The target is an ABM domain-containing protein from Rhodobacterales: MTQQVAETVTFTLNAGVTPEQFITLSQASEGFVRSNPGFVFRRLSCGSDGSWTDTVIWKDMQTALEVADSFGKQDFAPALMAAIAPDSVSIRHETILWTLAPN

The starting antibody Fv, numbered sequentially along each chain, is: VH: QVQLVQSGAEVKKPGASVKVSCKASGYTFTDYFMNWVRQAPRQGLEWMGMIFPNNGKTRYAQKFKDRVTMTRDTSTSTVYMELSSLRSEDTAVYYCARSGPGKLFGNMLMYWGQGTLVTVSS VL: DIVMTQTPLSLSVTPGQPASISCRSSESLDIIDGLAYLYWYLHKPGQPPQLLIYLVSYRYSGVPDRFSGSGSGTDFTLKISRVEAEDVGVYYCMQSHDYPYTFGGGTKVEIK

Modelled complex:
Amino acid sequence: MTQQVAETVTFTLNAGVTPEQFITLSQASEGFVRSNPGFVFRRLSCGSDGSWTDTVIWKDMQTALEVADSFGKQDFAPALMAAIAPDSVSIRHETILWTLAPN
Amino acid sequence: QVQLVQSGAEVKKPGASVKVSCKASGYTFTDYFMNWVRQAPRQGLEWMGMIFPNNGKTRYAQKFKDRVTMTRDTSTSTVYMELSSLRSEDTAVYYCARSGPGKLFGNMLMYWGQGTLVTVSS
Amino acid sequence: DIVMTQTPLSLSVTPGQPASISCRSSESLDIIDGLAYLYWYLHKPGQPPQLLIYLVSYRYSGVPDRFSGSGSGTDFTLKISRVEAEDVGVYYCMQSHDYPYTFGGGTKVEIK
Repeated sequence: MTQQVAETVTFTLNAGVTPEQFITLSQASEGFVRSNPGFVFRRLSCGSDGSWTDTVIWKDMQTALEVADSFGKQDFAPALMAAIAPDSVSIRHETILWTLAPN
Repeated sequence: QVQLVQSGAEVKKPGASVKVSCKASGYTFTDYFMNWVRQAPRQGLEWMGMIFPNNGKTRYAQKFKDRVTMTRDTSTSTVYMELSSLRSEDTAVYYCARSGPGKLFGNMLMYWGQGTLVTVSS
Repeated sequence: DIVMTQTPLSLSVTPGQPASISCRSSESLDIIDGLAYLYWYLHKPGQPPQLLIYLVSYRYSGVPDRFSGSGSGTDFTLKISRVEAEDVGVYYCMQSHDYPYTFGGGTKVEIK
């Protein structure tokens, strides 16, 4: 049974990177993510404590892992790497068991 | 915290094989590449290859491709590196090294094990 | 394979004095705007290697600001503004631009 997968990445930014700058850097990845036929949904959020969360929903685990393998090779990736504190990053892949959305 | 604990030192004869283990803890084992790097006496560091524990996919440096096998056991959070047809020049300290988080930082080595000395002598 | 060449092979430094280590790659490591998949590691005696610098110039967590990296293209430099006793060890540059990942030959830093 193929179920959708939530990819959840949490992190903090390196000193001197503003939320506005980071949003712009993240938006550079839109075309790459949107063009994948397994792409379902994405959101980027930040807590008041400065912790960021980037969630992407993929159609299945294979798609999520293939995209993650190629994401860091894209021309937008180095600028994101420069903005994110690498030791703050946590990435998880979870099977989605239930979803509720408005009609 | 992240810990990588390797198996103990080994002494082997030429032509034998060695299998070194690296037990991981303190993170989600299946979400990060595990690399193997060695250092022969009075030599620099040499990358041997890597494994992605989620699906067992490997990539080996061409120099070792015919002699190295990397495997993992997700139930014990352990990665193995087996090197066959050992030669005296394979005498080295072997390190496992966990990558940075996938997606962006998977191509750098963030955390290293304590190292395993493998001595190949006749 | 991308060949990484480090100079000098060794440095003997008076405590508090600067040190400079050069790393040259056989191919350009550039990606964009001075970023390259170029890293610096320190291998202290009796310890595993530790990451110091990623993407040419970014200090890893806990690395003192006396360490700085710079460079582009094929030429990269690690500088230690004031060498301390704890900085003794062998410094390696590494590239992950192409497989296989390759390290420089190492630069041994000693206190005299």

None of these binders has been made or assayed; structures and outcomes alike are predictions.

The first step is VH L104E + VL Y54R. VH L104 nestles among the target's F71, A77, L80 and M81, while framework residue VL Y54 hydrogen-bonds to N14 and touches P86 (residues without a chain label are the target's). The model suggests that affinity ends up far lower. No reliable pose emerges, but burying a charge in that hydrophobic pocket is probably costly.

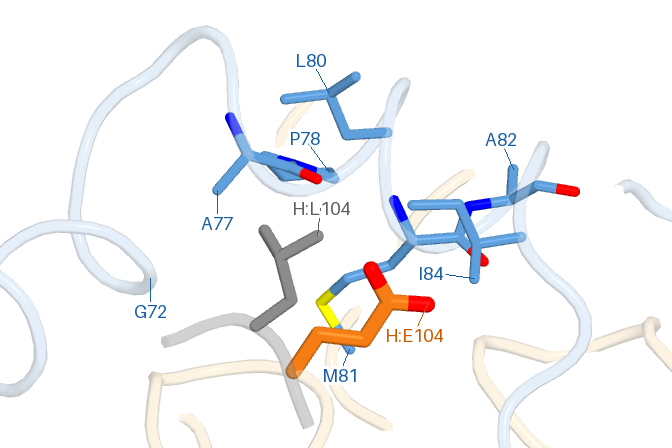
VH L104E overlaid on the earlier pose near A77, L80 and M81, with the old side chain gray, the new orange and target residues blue. Only one of the repeated predictions is pictured each time, with dashes for its possible hydrogen bonds; the discussion ignores those that don't recur across predictions.

Next, VH P101F + VL Y58L changes residues resting on V89 and A82, respectively. The predicted hold stays about as it was, so we keep the starting design. VH F101 reaches V9, V89 and I91, and VL L58 still meets A82, but the extra contact brings no evident net benefit.

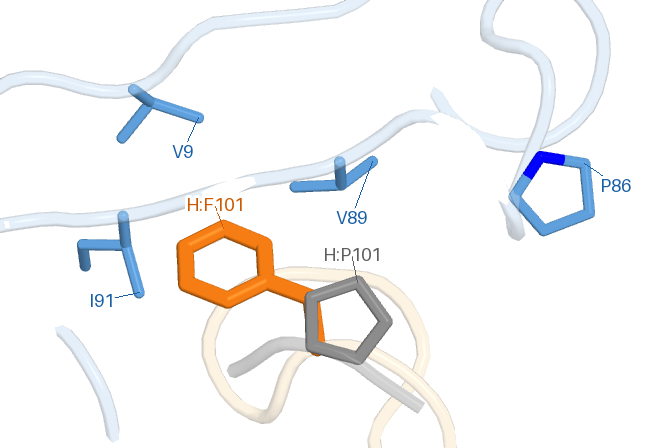
VH P101F beside V9, V89 and I91.

In VH Y32F + VH F105M, the original tyrosine grazes V89, S90 and I91, and the CDR-H3 phenylalanine sits against M81, I84, P86 and V89. The pair gives a severely compromised computed affinity. The binder cannot be placed with confidence; perhaps flexible methionine fills that patch less well than a rigid ring.

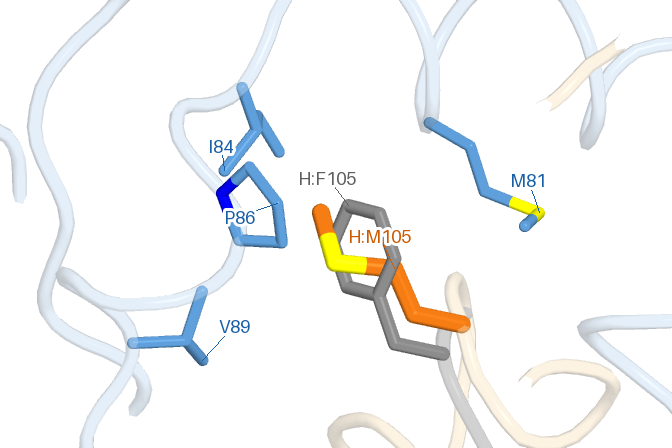
VH F105M with M81, I84, P86 and V89.

VH Y32K + VH G102Q alters two residues that brush I91. This variant is expected to lose much of its affinity. Again there is no dependable pose, though replacing glycine could crowd or strain CDR-H3.

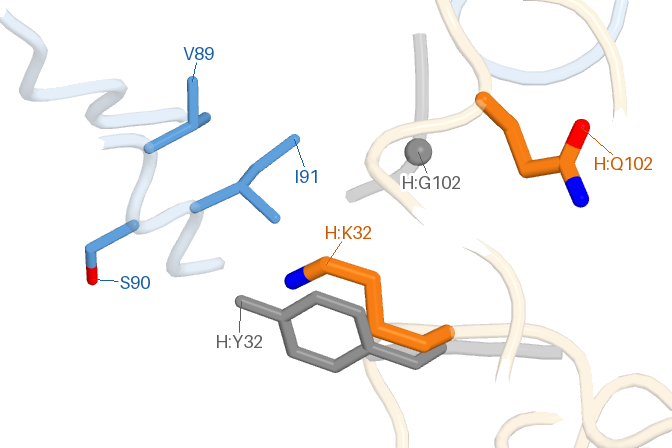
VH Y32K + VH G102Q overlaid on the earlier pose beside V89, S90 and I91.

Then comes VH K103Y + VH M110R. The lysine forms a salt bridge with E7, touches A68 and F71, and shares a backbone hydrogen bond with G72; the methionine covers P86 and D87. With these mutations, predicted affinity falls. VH Y103 meets V9 and F71, but VH R110 only skims D87. Despite new contacts elsewhere, VH M108 leaves P86 and VL S61 loses its hydrogen bond to D87, suggesting a disturbed grip on that loop.

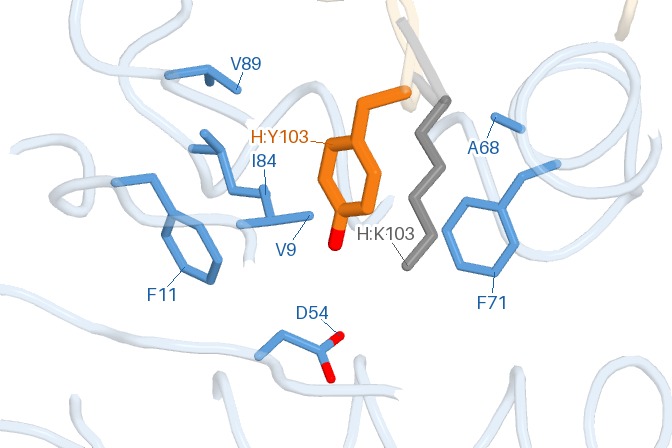
VH K103Y near V9, A68 and F71.

Still on the starting design, VH K103Y + VL L35Y pairs the same lysine replacement with one in CDR-L1, where leucine touches P78. The model puts affinity higher, making this the best design so far. VH Y103 contacts V9 and F71, hydrogen-bonds to D54 and keeps the G72 backbone bond, while VL Y35 spreads over helical P78, A79 and A82. Since the previous step shares VH K103Y, the difference points to the partner mutations.

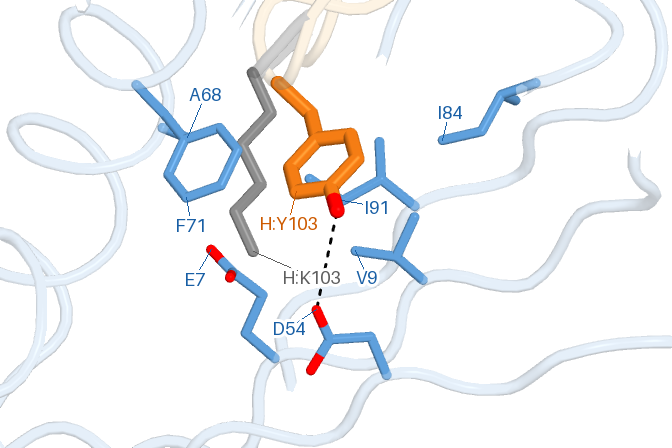
VH K103Y among E7, V9, D54 and F71.

On that background we have VH F52L + VH Y103F. VH F52, in CDR-H2, now lacks a steady contact, and the tyrosine's hydroxyl reaches D54. The modelled hold is tighter, and both mutations carry forward. VH L52 settles against L65; VH F103 gives up D54 but contacts V9, A68, F71 and V89. Better hydrophobic fit at either site could be responsible.

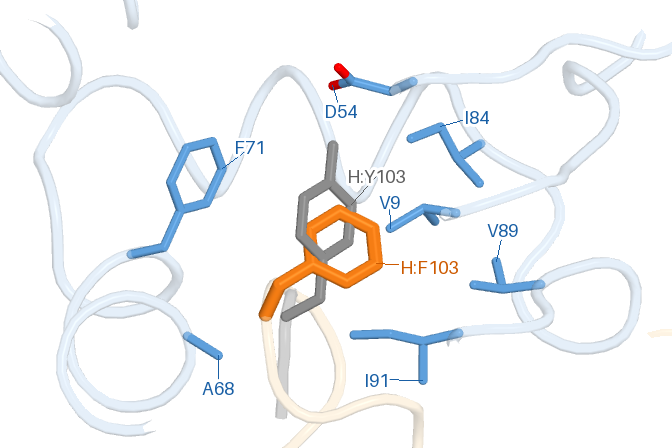
VH Y103F with V9, D54, A68, F71 and V89.

VH N107I + VL Y54W replaces an asparagine that skims M81 and the tyrosine bonded to N14. Together they give a much poorer predicted affinity. VH I107 touches K73 and M81, and VL W54 covers M81, A82 and P86, but the N14 bond is gone and VL L55 loses A82. Added bulk may be displacing a more precise fit.

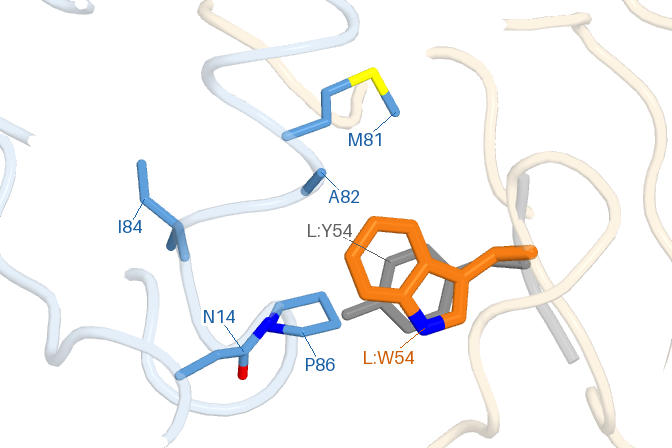
VL Y54W near N14, M81, A82 and P86.

VH F105L + VL Y60K removes two rings flanking P86, the first also touching I84 and the second D87. The variant is predicted to lose affinity heavily. VH L105 no longer reaches I84, VL K60 retains only D87, and the backbone bond from VH F103 to G72 disappears. Thinner packing around P86 plausibly unsettles CDR-H3.

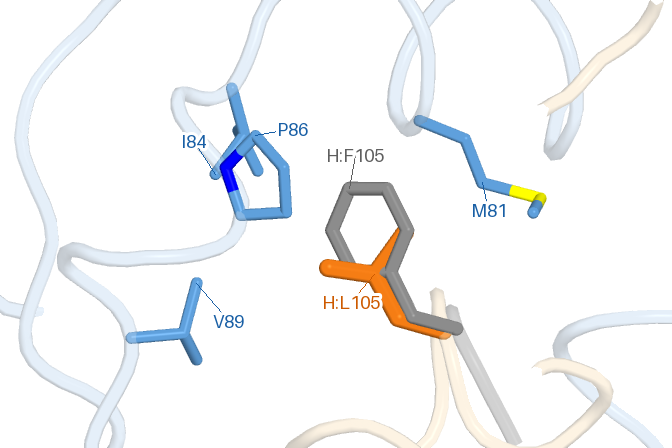
VH F105L beside M81, I84, P86 and V89.

In VH Y32I + VH G102M, the outgoing tyrosine now rests on I91 and the glycine grazes A68. So modified, the binder's computed affinity drops sharply. VH M102 picks up I91, but VH I32 holds nothing consistently and VH F105 loses V89. The loop may need its glycine, although both steps replacing it also remove VH Y32.

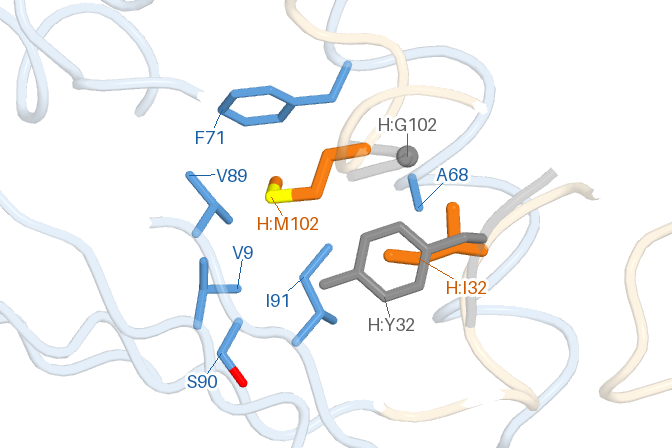
VH Y32I + VH G102M near A68, V89 and I91.

VH L104W + VH N107M enlarges the leucine in the F71 pocket and swaps the asparagine near M81. The model suggests far lower affinity. VH W104 contacts V9, L80 and I84, abandoning F71, A77 and M81, while VH M107 meets G72 and K73. VH F103 again loses its G72 bond, as though the larger side chains push the loop out of register.

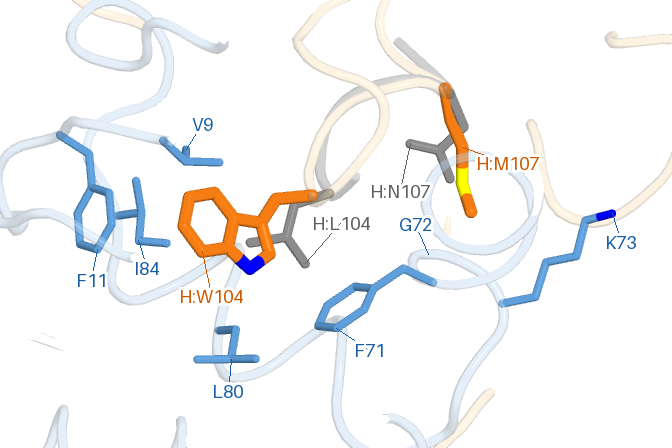
VH L104W + VH N107M with V9, G72, K73, L80 and I84.

VH F33Y + VH F103K adds a hydroxyl to a CDR-H1 ring that just reaches D69, and restores lysine where phenylalanine lies against V9 and F71. The predicted grip tightens, and this becomes the best design so far. VH Y33 hydrogen-bonds to D69, which also gains a salt bridge from VH K57, and VH T28 and VH D31 engage R92. VH K103 pairs with E7 and D54 and makes backbone bonds to A68 and G72. These polar gains presumably outweigh its proximity to the positive R42.

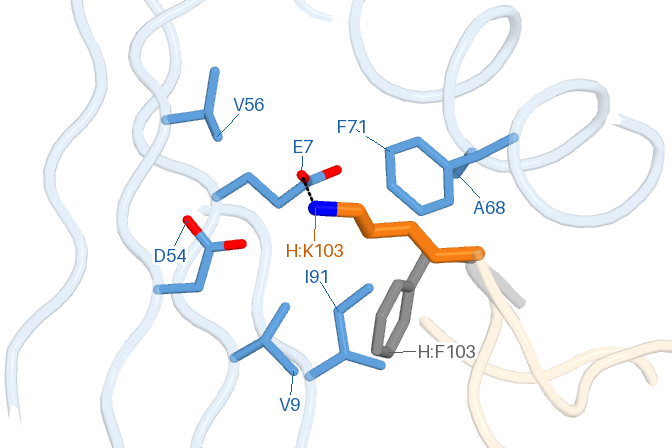
VH F103K among E7, D54, A68 and F71.

From there, VH P101I + VL Y58N revisits the residues on V89 and A82. The resulting modelled affinity is greatly reduced. VH I101 leaves V89 and merely brushes L65, A68 and H93, while VL N58 scarcely reaches A82. The earlier, tolerated pair kept both contacts, so coverage may matter more than proline or tyrosine as such.

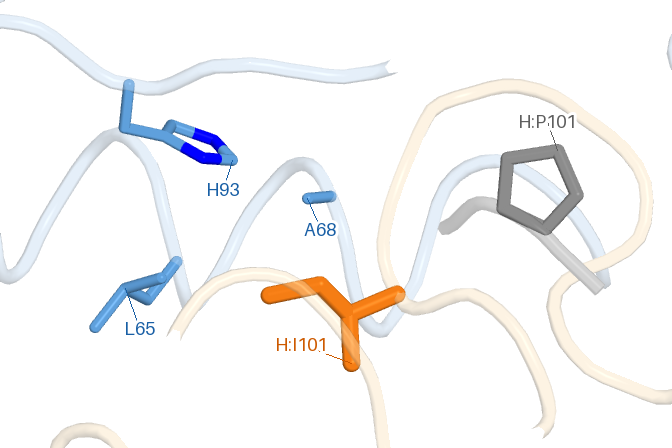
VH P101I near L65, A68 and H93, with the earlier binder overlaid on the new pose.

VH D31S + VL Y54S shortens an aspartate that touches R92 and hydrogen-bonds to H93, along with the tyrosine spanning N14 and P86. The variant is expected to bind far more weakly. VH S31 makes only glancing contacts, VL S54 has no lasting partner, and VH T28 loses R92. Serine seems too short for either job.

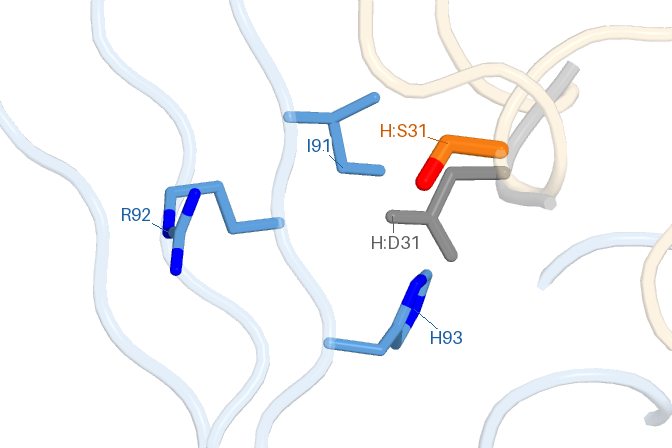
VH D31S beside I91, R92 and H93.

VH L52Q + VL Y35H changes the leucine on L65 and the tyrosine across P78, A79 and A82. With this pair, predicted affinity declines. VH Q52 hardly meets L65, VL H35 keeps only P78, and the VH K57 salt bridge to D69 goes. These nonpolar surfaces probably prefer broader, less polar cover.

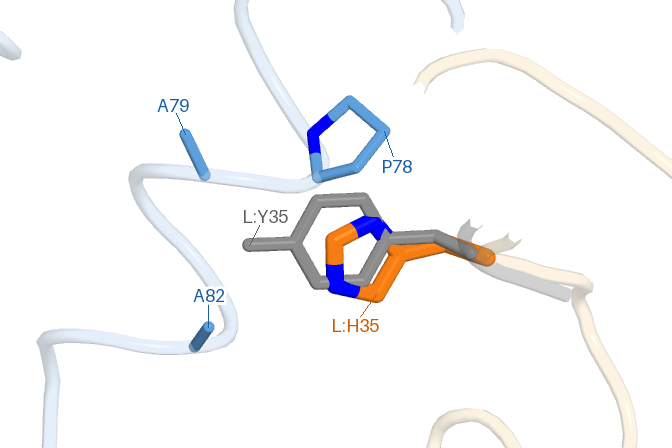
VL Y35H with P78, A79 and A82.

VH Y33F + VH G106R removes the hydroxyl bonded to D69 and replaces a glycine with no regular contact. The model places affinity below that of the best design so far. VH R106 touches A68 and forms a salt bridge with D69, but VH F33 and VH K57 both let go of that aspartate, and CDR-H1 loses hydrogen bonds to I91 and R92. The new ion pair apparently cannot replace that network.

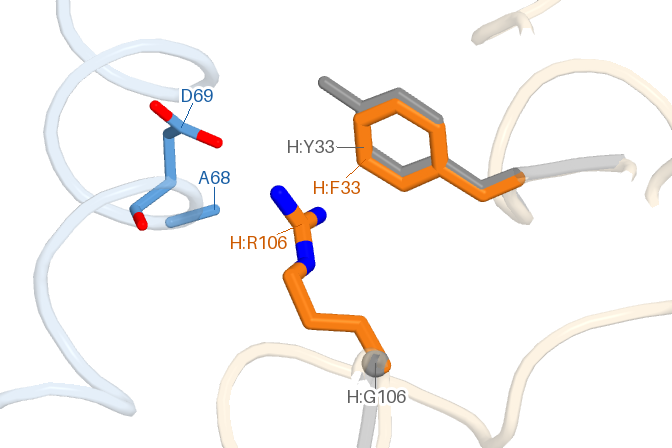
VH Y33F + VH G106R beside A68 and D69.

The best design overall comes from the twelfth step and carries VH F33Y + VH F52L + VL L35Y: VH: QVQLVQSGAEVKKPGASVKVSCKASGYTFTDYYMNWVRQAPRQGLEWMGMILPNNGKTRYAQKFKDRVTMTRDTSTSTVYMELSSLRSEDTAVYYCARSGPGKLFGNMLMYWGQGTLVTVSS VL: DIVMTQTPLSLSVTPGQPASISCRSSESLDIIDGYAYLYWYLHKPGQPPQLLIYLVSYRYSGVPDRFSGSGSGTDFTLKISRVEAEDVGVYYCMQSHDYPYTFGGGTKVEIK

Its predicted binding is far better than the start's. Because VH 103 ends as the lysine it began as, the gain belongs jointly to those three mutations, none of which is tried alone.

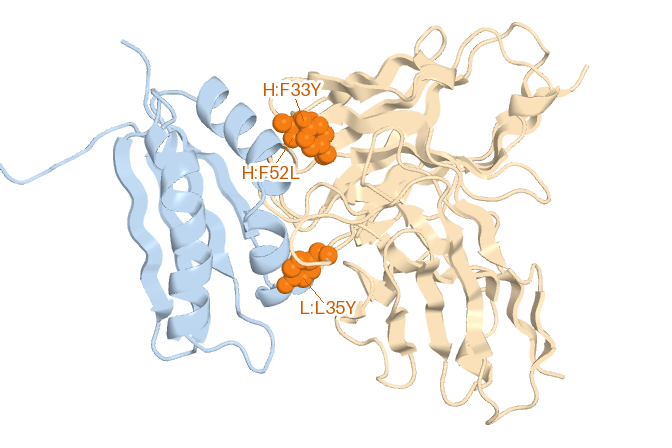
The final complex, with the target pale blue, the binder pale orange and side chains differing from the start as orange spheres.

For this target, the predictions favor a snug hydrophobic CDR-H3, with leucine at VH 104 between F71 and M81 and phenylalanine at VH 105 against I84 and P86. VH 103 accepts an aromatic ring or a lysine reaching E7 and D54, and every improved design keeps its G72 backbone bond. Around that core they favor tyrosine at VL 54 for N14, tyrosine at VL 35 along the P78 helix, leucine at VH 52 for L65, and polar partners for D69 and H93 in VH Y33, VH K57 and VH D31. Allowing for the mutations always coming in pairs, they argue against charge or extra bulk at VH 104, replacing VH G102 together with VH Y32, and stripping the nonpolar cover from A82, P86 and V89.